Mutating a nanobody against thymidine kinase

The nanobody covers a patch of thymidine kinase where an exposed strand lies beside a short helix and its neighbouring loops. Every structure and binding change here is a computed prediction rather than a laboratory observation.

Target sequence: MNSSSAILTVICGPMKSGKSKELFSIIDRLNYQKIKYIIFKPKIDSRNENTISSRYYSQSNEAIIIDEQNPQEILNYIPENSLEPLTTLIDEAHFFSSELISVVKSLLSKEVNVIISGLDLDANMKTFGPMGDLLALSNKIKKLNSVCERCYNVANFSALKDSQQSFEKDNILVGNEQYIVLCRNCYLRHTQKC

Starting binder: QVQLVESGGGLVQAGGSLRLSCAASGSTFNYVESGWYRQAPGKERELVAAIKKYGGATYADSVKGRFTISRDNAKNTVYLQMNSLKPEDTAVYYCNFIVASFVRYSAQPKNYWGKGTPVTVSS

Computed backbone of the complex, before any changes:
């Protein structure tokens, strides 16, 4: 049998879509399969320790904190002479610089499987950080949905609660309390307050 | 477990040179970063130099141009070449290795420290 190529999997969706639960389900499977893995998350995310995701992560699978402006540091943690399957999990990947894309390509070229979790869209319905390119490069995508906070239909979009703010130069607010998750129709009404 | 053995410290005249070495022994390791710290009496331990597997070397401003860090991966050894030594460089020098180790199946970073090697720069 031919050995298979390394796989890039992207788990994406808006806030409150179950990305963290999906990531933990994958981790549980890796532990059961006895496959070694490394979890990374960006330094900016470590400041928000009381999120719903942090409550689900109450057990011992600590993530390695990486400066999001220097994602190449991830490569320092990869064994040079790996004889066993290895999987990397990169949580909150949307916060990393575009250099994460080349890091992921390097991991895959080393036959390391990669699982990305993050927000696919920012609050302006544009791709968030490197996520657009990572989605395009992926072998598998799991796009998750949430529940609209206004009409309770299926929701895919995050919006700023104060729709009059602009963050074109500084696109990052950390923490769930700054955002509302909406379906497309409610998003359009929310952002058309003129 | 990782054991660190430091050598090369001692007494030297101002303007002189010393070469510190720190050899790591134990199980096969994935070294993420290696470095040297120093602590003068009554002062906090401070970074002197660090070298990563990728991303190169960094230096404290006080030692740039005088000190050079290097590593020999075959010997699991990190070196600090200290030139143009000053009395202000007097301290106990500690090596540090950061190693990625697996606990069950999850990788975690672990810090290892040497016992320290004293350096005294006279006059």
């Amino acid at each position: 049998m031919n050995s298979s190529s390394a796989i890039l999997t992207v788990i994406c969706g808006p806030m409150k879509s179950g990305k963290s639960k999906e990531l933990f389900s994958i981790i549980d499977r890796l532990n059961y399969q006895k496959i070694k893995y490394i979890i990374f998350k960006p330094k900016i995310d470590s400041r928000n320790e009381n999120t719903i995701s942090s409550r689900y992560y109450s057990q011992s699978n600590e993530a390695i904190i990486i400066d999001e402006q220097n994602p190449q540091e991830i490569l320092n943690y990869i064994p040079e002479n790996s004889l066993e399957p290895l999987t990397t999990l990169i949580d909150e990947a949307h916060f990393f610089s575009s250099e994460l894309i080349s890091v992921v390509k390097s991991l895959l070229s080393k036959e390391v499987n990669v699982i990305i979790s993050g927000l696919d869209l920012d609050a302006n319905m544009k791709t968030f950080g490197p996520m657009g390119d990572l989605l395009a490069l992926s072998n598998k995508i799991k796009k998750l949905n949430s529940v609209c906070e206004r009409c309770y239909n299926v929701a895919n979009f995050s919006a700023l609660k104060d729709s009059q703010q602009s963050f074109e130069k500084d696109n990052i607010l950390v923490g769930n309390e700054q955002y509302i998750v909406l379906c497309r129709n409610c998003y359009l009404r929310h952002t058309q307050k003129c | 477990q990782v054991q660190l053995v430091e050598s090369g410290g001692g007494l030297v005249q101002a303007g002189g040179s010393l070469r510190l070495s720190c050899a790591a022994s134990g199980s096969t390791f994935n070294y993420v970063e290696s470095g040297w710290y120093r602590q003068a009496p009554g002062k906090e331990r401070e970074l002197v130099a660090a070298i990563k597997k990728y991303g190169g070397a960094t230096y404290a401003d006080s030692v740039k141009g005088r000190f050079t860090i290097s590593r020999d991966n075959a010997k699991n050894t990190v070196y600090l070449q200290m030139n143009s030594l000053k009395p202000e460089d007097t301290a106990v020098y500690y090596c540090n290795f950061i190693v990625a180790s697996f606990v069950r199946y999850s990788a975690q970073p672990k810090n290892y420290w040497g016992k320290g090697t004293p350096v005294t720069v006279s006059s």

Numbering is sequential along each chain and follows no antibody scheme. Initially, the binder's CDR1 and CDR2 loops meet the target between E73 and E80, while CDR3 pairs with the backbone of target Y37. Each variant is made from, and compared with, the best design so far, called the reference.

What happens to binding when the binder carries N30Y, F102L and Y105G? It is predicted to deteriorate sharply. In the reference, N30 hydrogen-bonds to the backbone of target Y77, F102 rests on target K36 and L86, and Y105 lies along target K34 through Y37. The variant has no reliable placement. Removing two aromatic rings may cost packing, but no mutation can be singled out.

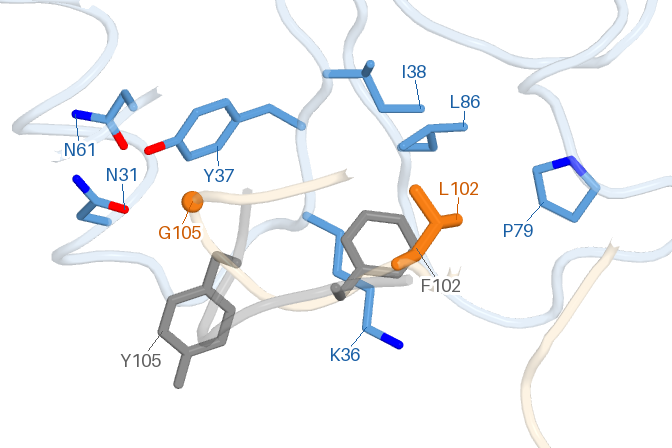
Y105G and F102L near target K36, Y37 and L86, with old side chains gray, new ones orange and target residues blue. Dashes in these pictures mark polar contacts in a single prediction; the text follows the consensus of the predictions, so the two can differ.

How would Y31M, F102E and S106N change the interaction? They are expected to weaken it greatly, leaving the binder's position uncertain. Beforehand, Y31 only grazes target N76, and S106 leans on target Y37. Glutamate at 102 may be a poor neighbour for nonpolar target L86, though its effect is not isolated.

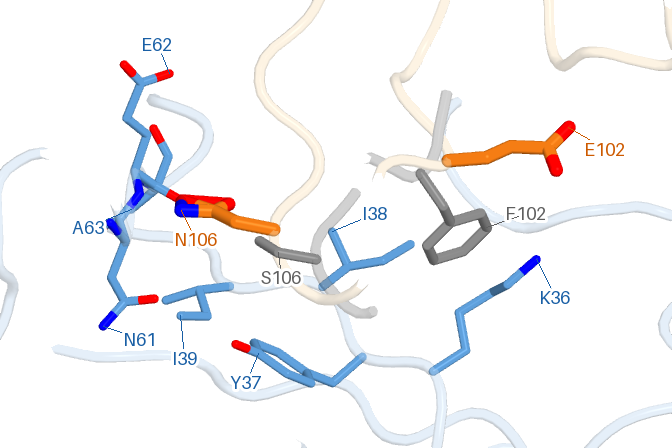
S106N and F102E with target K36, Y37 and E62.

Does Y54L improve affinity? Yes, predicted affinity improves, and this variant becomes the reference. In CDR2, leucine keeps the packing against target L75 and N76 and the backbone hydrogen bond to N76, while giving up tyrosine's hydrogen bond to target E80. That bond appears dispensable, and a smaller hydrophobic side chain may fit the helix better.

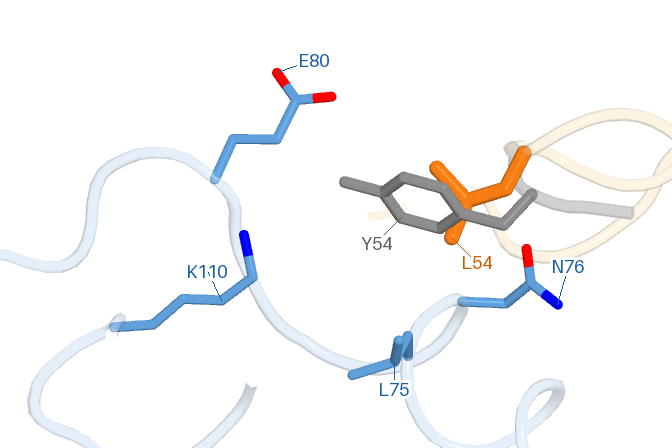
Y54L beside target L75, N76 and E80.

What is the binding outcome of K53R, L54H and S106D? A large predicted reduction. Reference K53 forms a salt bridge with target E80 and a hydrogen bond to the backbone of target I78. Arginine preserves the charge with a different shape, while positions 54 and 106 become more polar. Without a dependable modelled complex, the cause stays open.

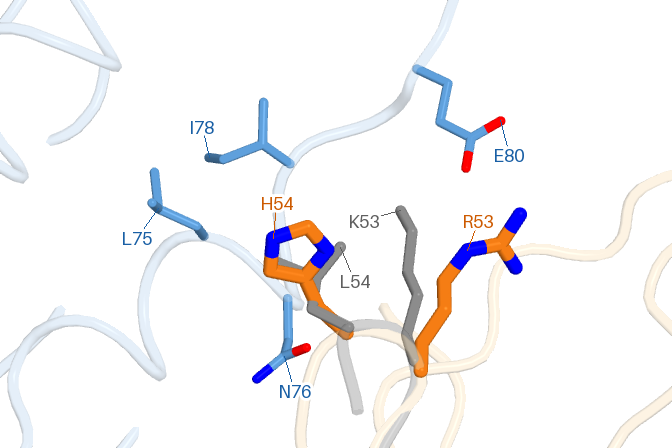
L54H and K53R overlaid on the reference pose, near target L75, N76, I78 and E80.

Is the V32Q variant a stronger or a weaker binder than the reference? A much weaker one, by prediction. In CDR1, valine sits against target Y77. Glutamine keeps that contact and adds hydrogen bonds to target Y77 and the backbone of target I65, but binder N30 and K53 lose their bonds to the target backbone. Accommodating the longer side chain seems to disturb its neighbours.

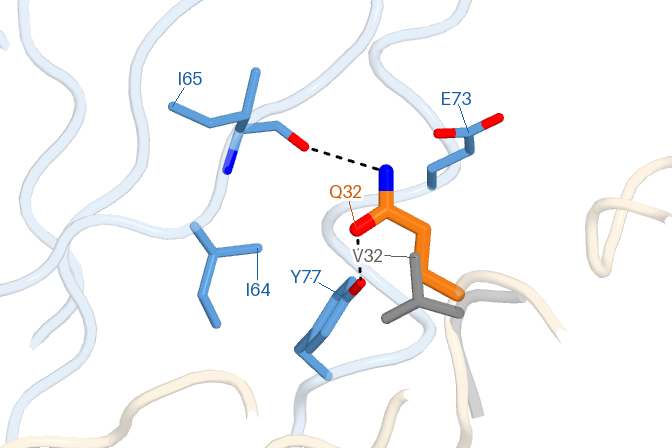
V32Q near target I65 and Y77, with the old binder overlaid on the new pose.

What happens to binding with F102R? Computed binding deteriorates severely, and no trustworthy arrangement emerges. Phenylalanine lies against target K36 and L86, so arginine would bring positive charge beside a lysine and a nonpolar leucine, a plausible mismatch with both.

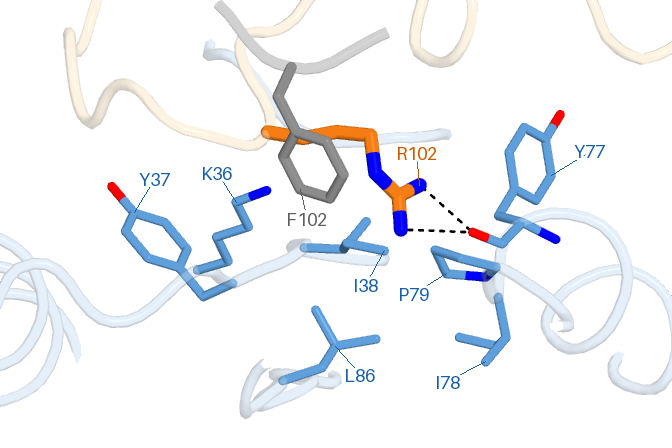
F102R with target K36, P79 and L86.

How would N30L, K52A and L54G change the interaction? They are predicted to weaken it greatly. L30 trades a hydrogen bond for packing against target Y77 and P79. A52 loses the salt bridge to target E73, G54 lets go of target L75 and N76, and binder K53 loses its bond to target I78. The damage to CDR2 probably outweighs the new packing.

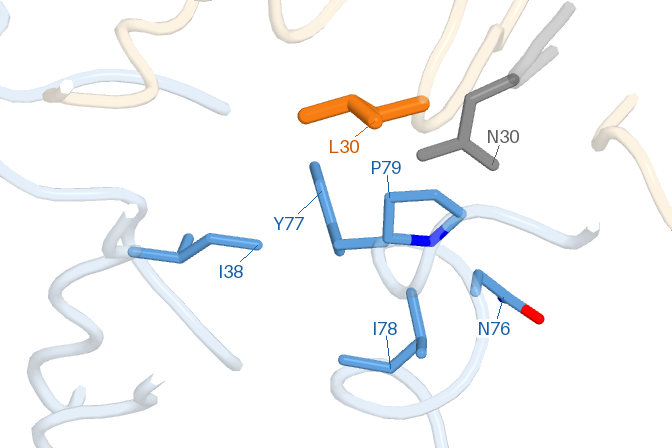
N30L beside target Y77, I78 and P79.

Does F102V improve affinity? No, modelled affinity drops steeply. Valine still meets target K36 but no longer reaches target L86, and binder K53 slips off target N76. Hydrophobicity alone seems insufficient at 102, where the ring's reach or flat shape may matter.

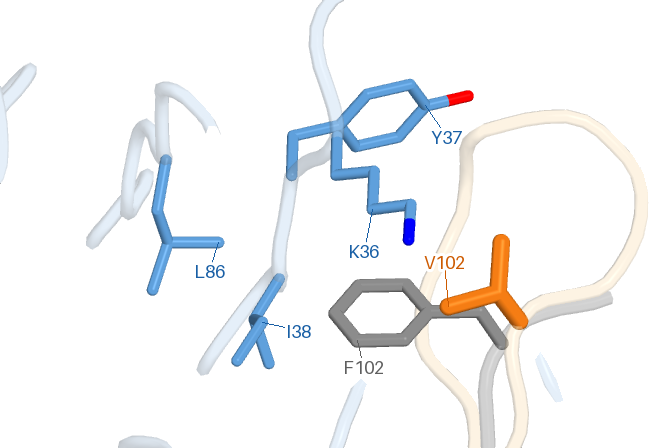
F102V with target K36 and L86.

What is the binding outcome of F102E, Y105F and S106A? A large computed reduction, with no reliable structure to inspect. Y105F and S106A each remove a hydroxyl from a residue touching target Y37, while F102E exchanges a ring for a charge. The single mutations at 102 make F102E a suspect, without clearing the others.

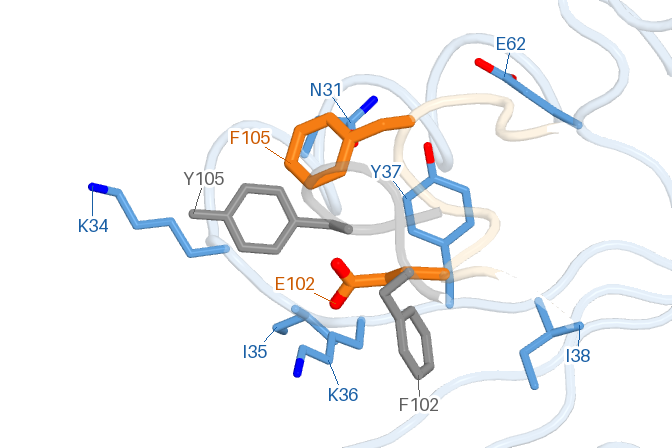
Y105F and F102E overlaid on the reference pose, near target K34, K36 and Y37.

Is the variant with A100L, R104G and S106Q a stronger or a weaker binder? It is predicted to be stronger, and all three mutations enter the reference. Where alanine only brushes target Y77, L100 nestles against target I38, Y77 and P79. Q106 keeps contact with target Y37, reaches target N61 and hydrogen-bonds to the backbone of target E62. Position 104 makes no lasting contact either way. The longer side chains plausibly fill unused space, offsetting the loss of binder N30's hydrogen bond, but the credit cannot be divided.

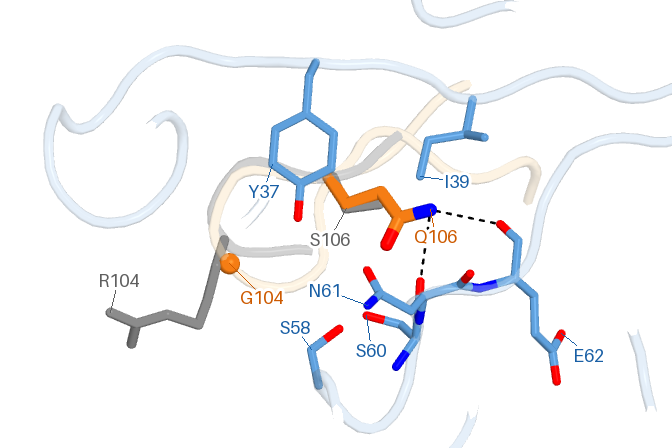
S106Q and R104G with target Y37, N61 and E62.

What happens to binding when the binder carries G56A and F102Y? It is expected to stay about level, so the reference is unchanged. Position 56 remains without a stable target contact, and tyrosine rests on target K36 as phenylalanine does, although the binder shifts. This suggests that 102 tolerates another aromatic ring.

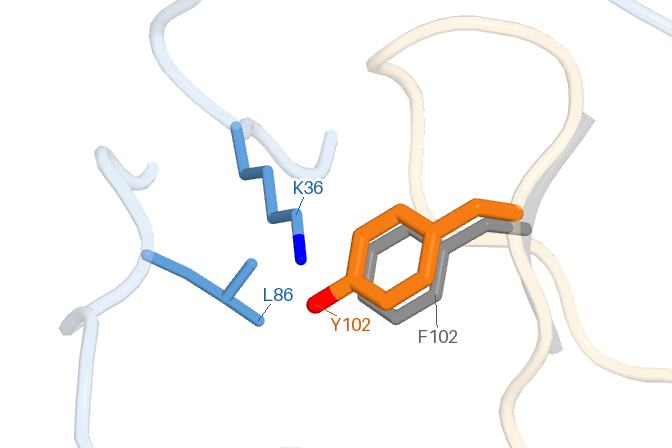
F102Y beside target K36 and L86.

How would A107G and P109A change the interaction? They are predicted to strengthen it, and both are carried forward. G107 keeps the backbone pairing with target Y37 but loses contact with target I38. A109 still touches target I64, and binder Q108 now meets target E62. Greater backbone freedom may let CDR3 settle, though the contacts alone do not explain the gain.

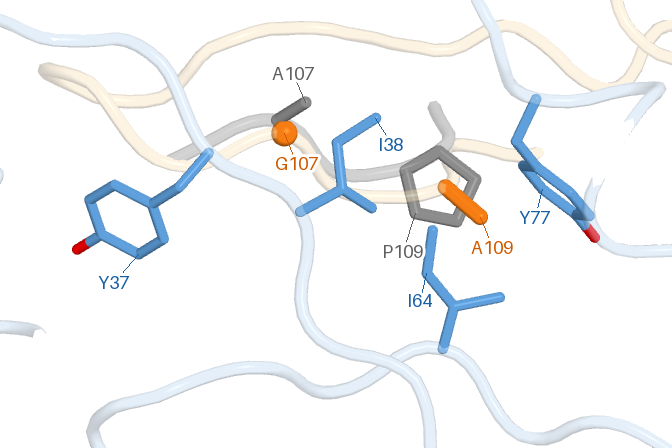
A107G and P109A with target Y37, I38 and I64.

Do K53F and Y105M improve affinity? No, computed affinity drops. M105 retains tyrosine's contacts with target K34 through Y37, including the backbone pairing. F53 touches target E80 but loses target N76 and the hydrogen bond to target I78, making it the likelier, though unproven, cause.

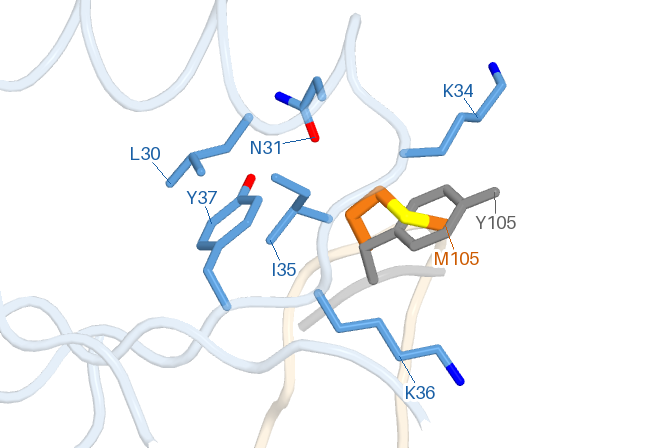
Y105M along target K34, I35, K36 and Y37.

What is the binding outcome of L100F? A large predicted reduction. In the current reference, leucine touches target I38 and P79. Phenylalanine keeps I38 but exchanges P79 for target I64 and Y77, and binder N30 also loses P79. Although binder F102 regains target L86, the ring at 100 may be too bulky for this spot.

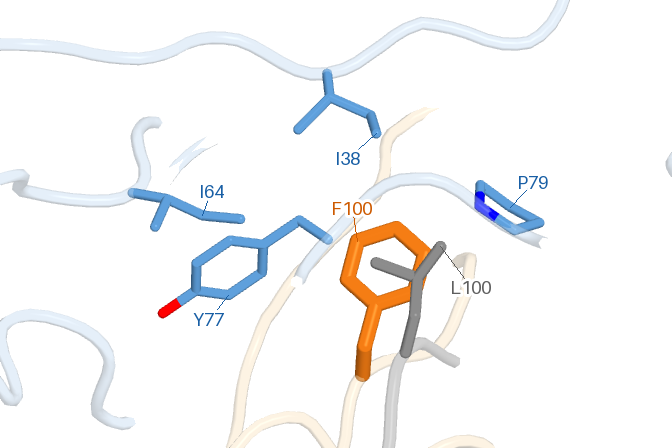
L100F among target I38, I64, Y77 and P79.

Is the K53Y variant a stronger or a weaker binder? A far weaker one, as modelled. Tyrosine touches and hydrogen-bonds to target E80, but loses lysine's contact with target N76 and its bond to target I78. Binder N30 and L54 also part from target P79 and L75, respectively. A slender, positive side chain seems to suit this loop better than a ring.

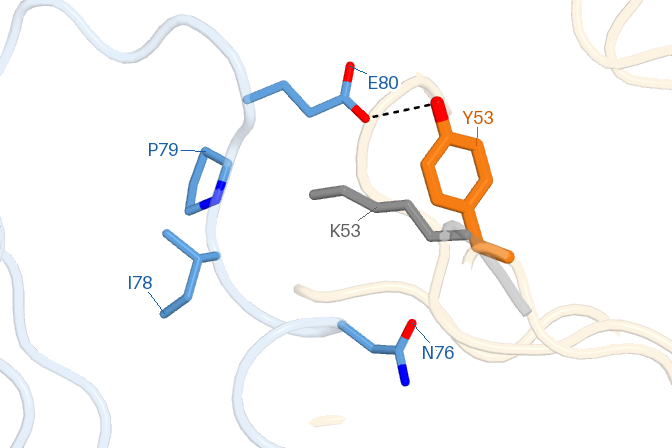
K53Y near target N76, I78 and E80.

What happens to binding with L54T, F102M and Y105Q? It is predicted to deteriorate sharply. T54 hydrogen-bonds to target N76 but loses leucine's packing, M102 keeps target K36 but loses P79, and Q105 preserves the backbone pairing while losing target I35 and K36. Thinner packing at all three sites is a plausible explanation.

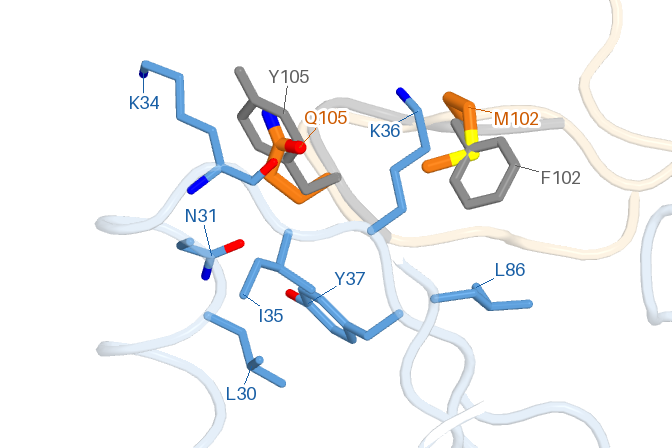
Y105Q and F102M with target K34, I35, K36 and Y37.

The best design overall carries Y54L, A100L, R104G, S106Q, A107G and P109A. It is predicted to bind far better than the start, with a confidently modelled interface.

Final binder: QVQLVESGGGLVQAGGSLRLSCAASGSTFNYVESGWYRQAPGKERELVAAIKKLGGATYADSVKGRFTISRDNAKNTVYLQMNSLKPEDTAVYYCNFIVLSFVGYQGQAKNYWGKGTPVTVSS

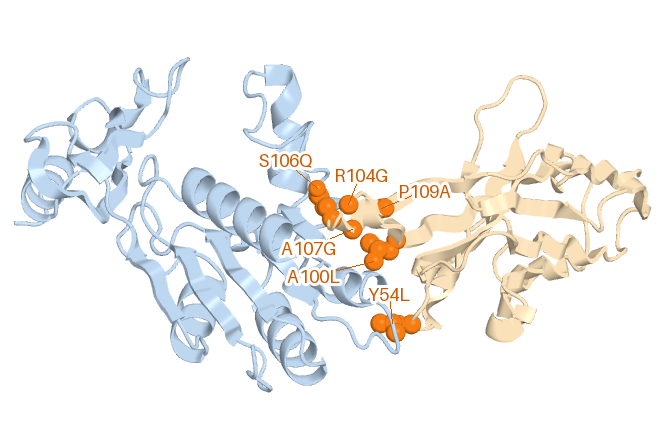
The whole final complex, with the target pale blue, the binder pale orange and side chains that differ from the start as orange spheres.

What does this target want from a binder? In CDR2, the predictions favor leucine at 54 against target L75 and N76, and lysine at 53 reaching target I78 and E80. The best design also keeps binder K52 paired with target E73, and compact V32 in CDR1 against target Y77.

In CDR3, they favor leucine at 100 against target I38 and P79, an aromatic ring at 102 over target K36, and backbone pairing from 105 and 107 to target Y37, with a large side chain at 105 covering target K34 through Y37. Glutamine at 106 and small residues at 104, 107 and 109 belong to favorable combinations, though none is tested alone.

The predictions argue against arginine or valine at 102, phenylalanine at 100, aromatic rings at 53, glutamine at 32 and stripping side chains from CDR2. A new hydrogen bond or a larger side chain is no assurance of better predicted binding when it displaces contacts nearby.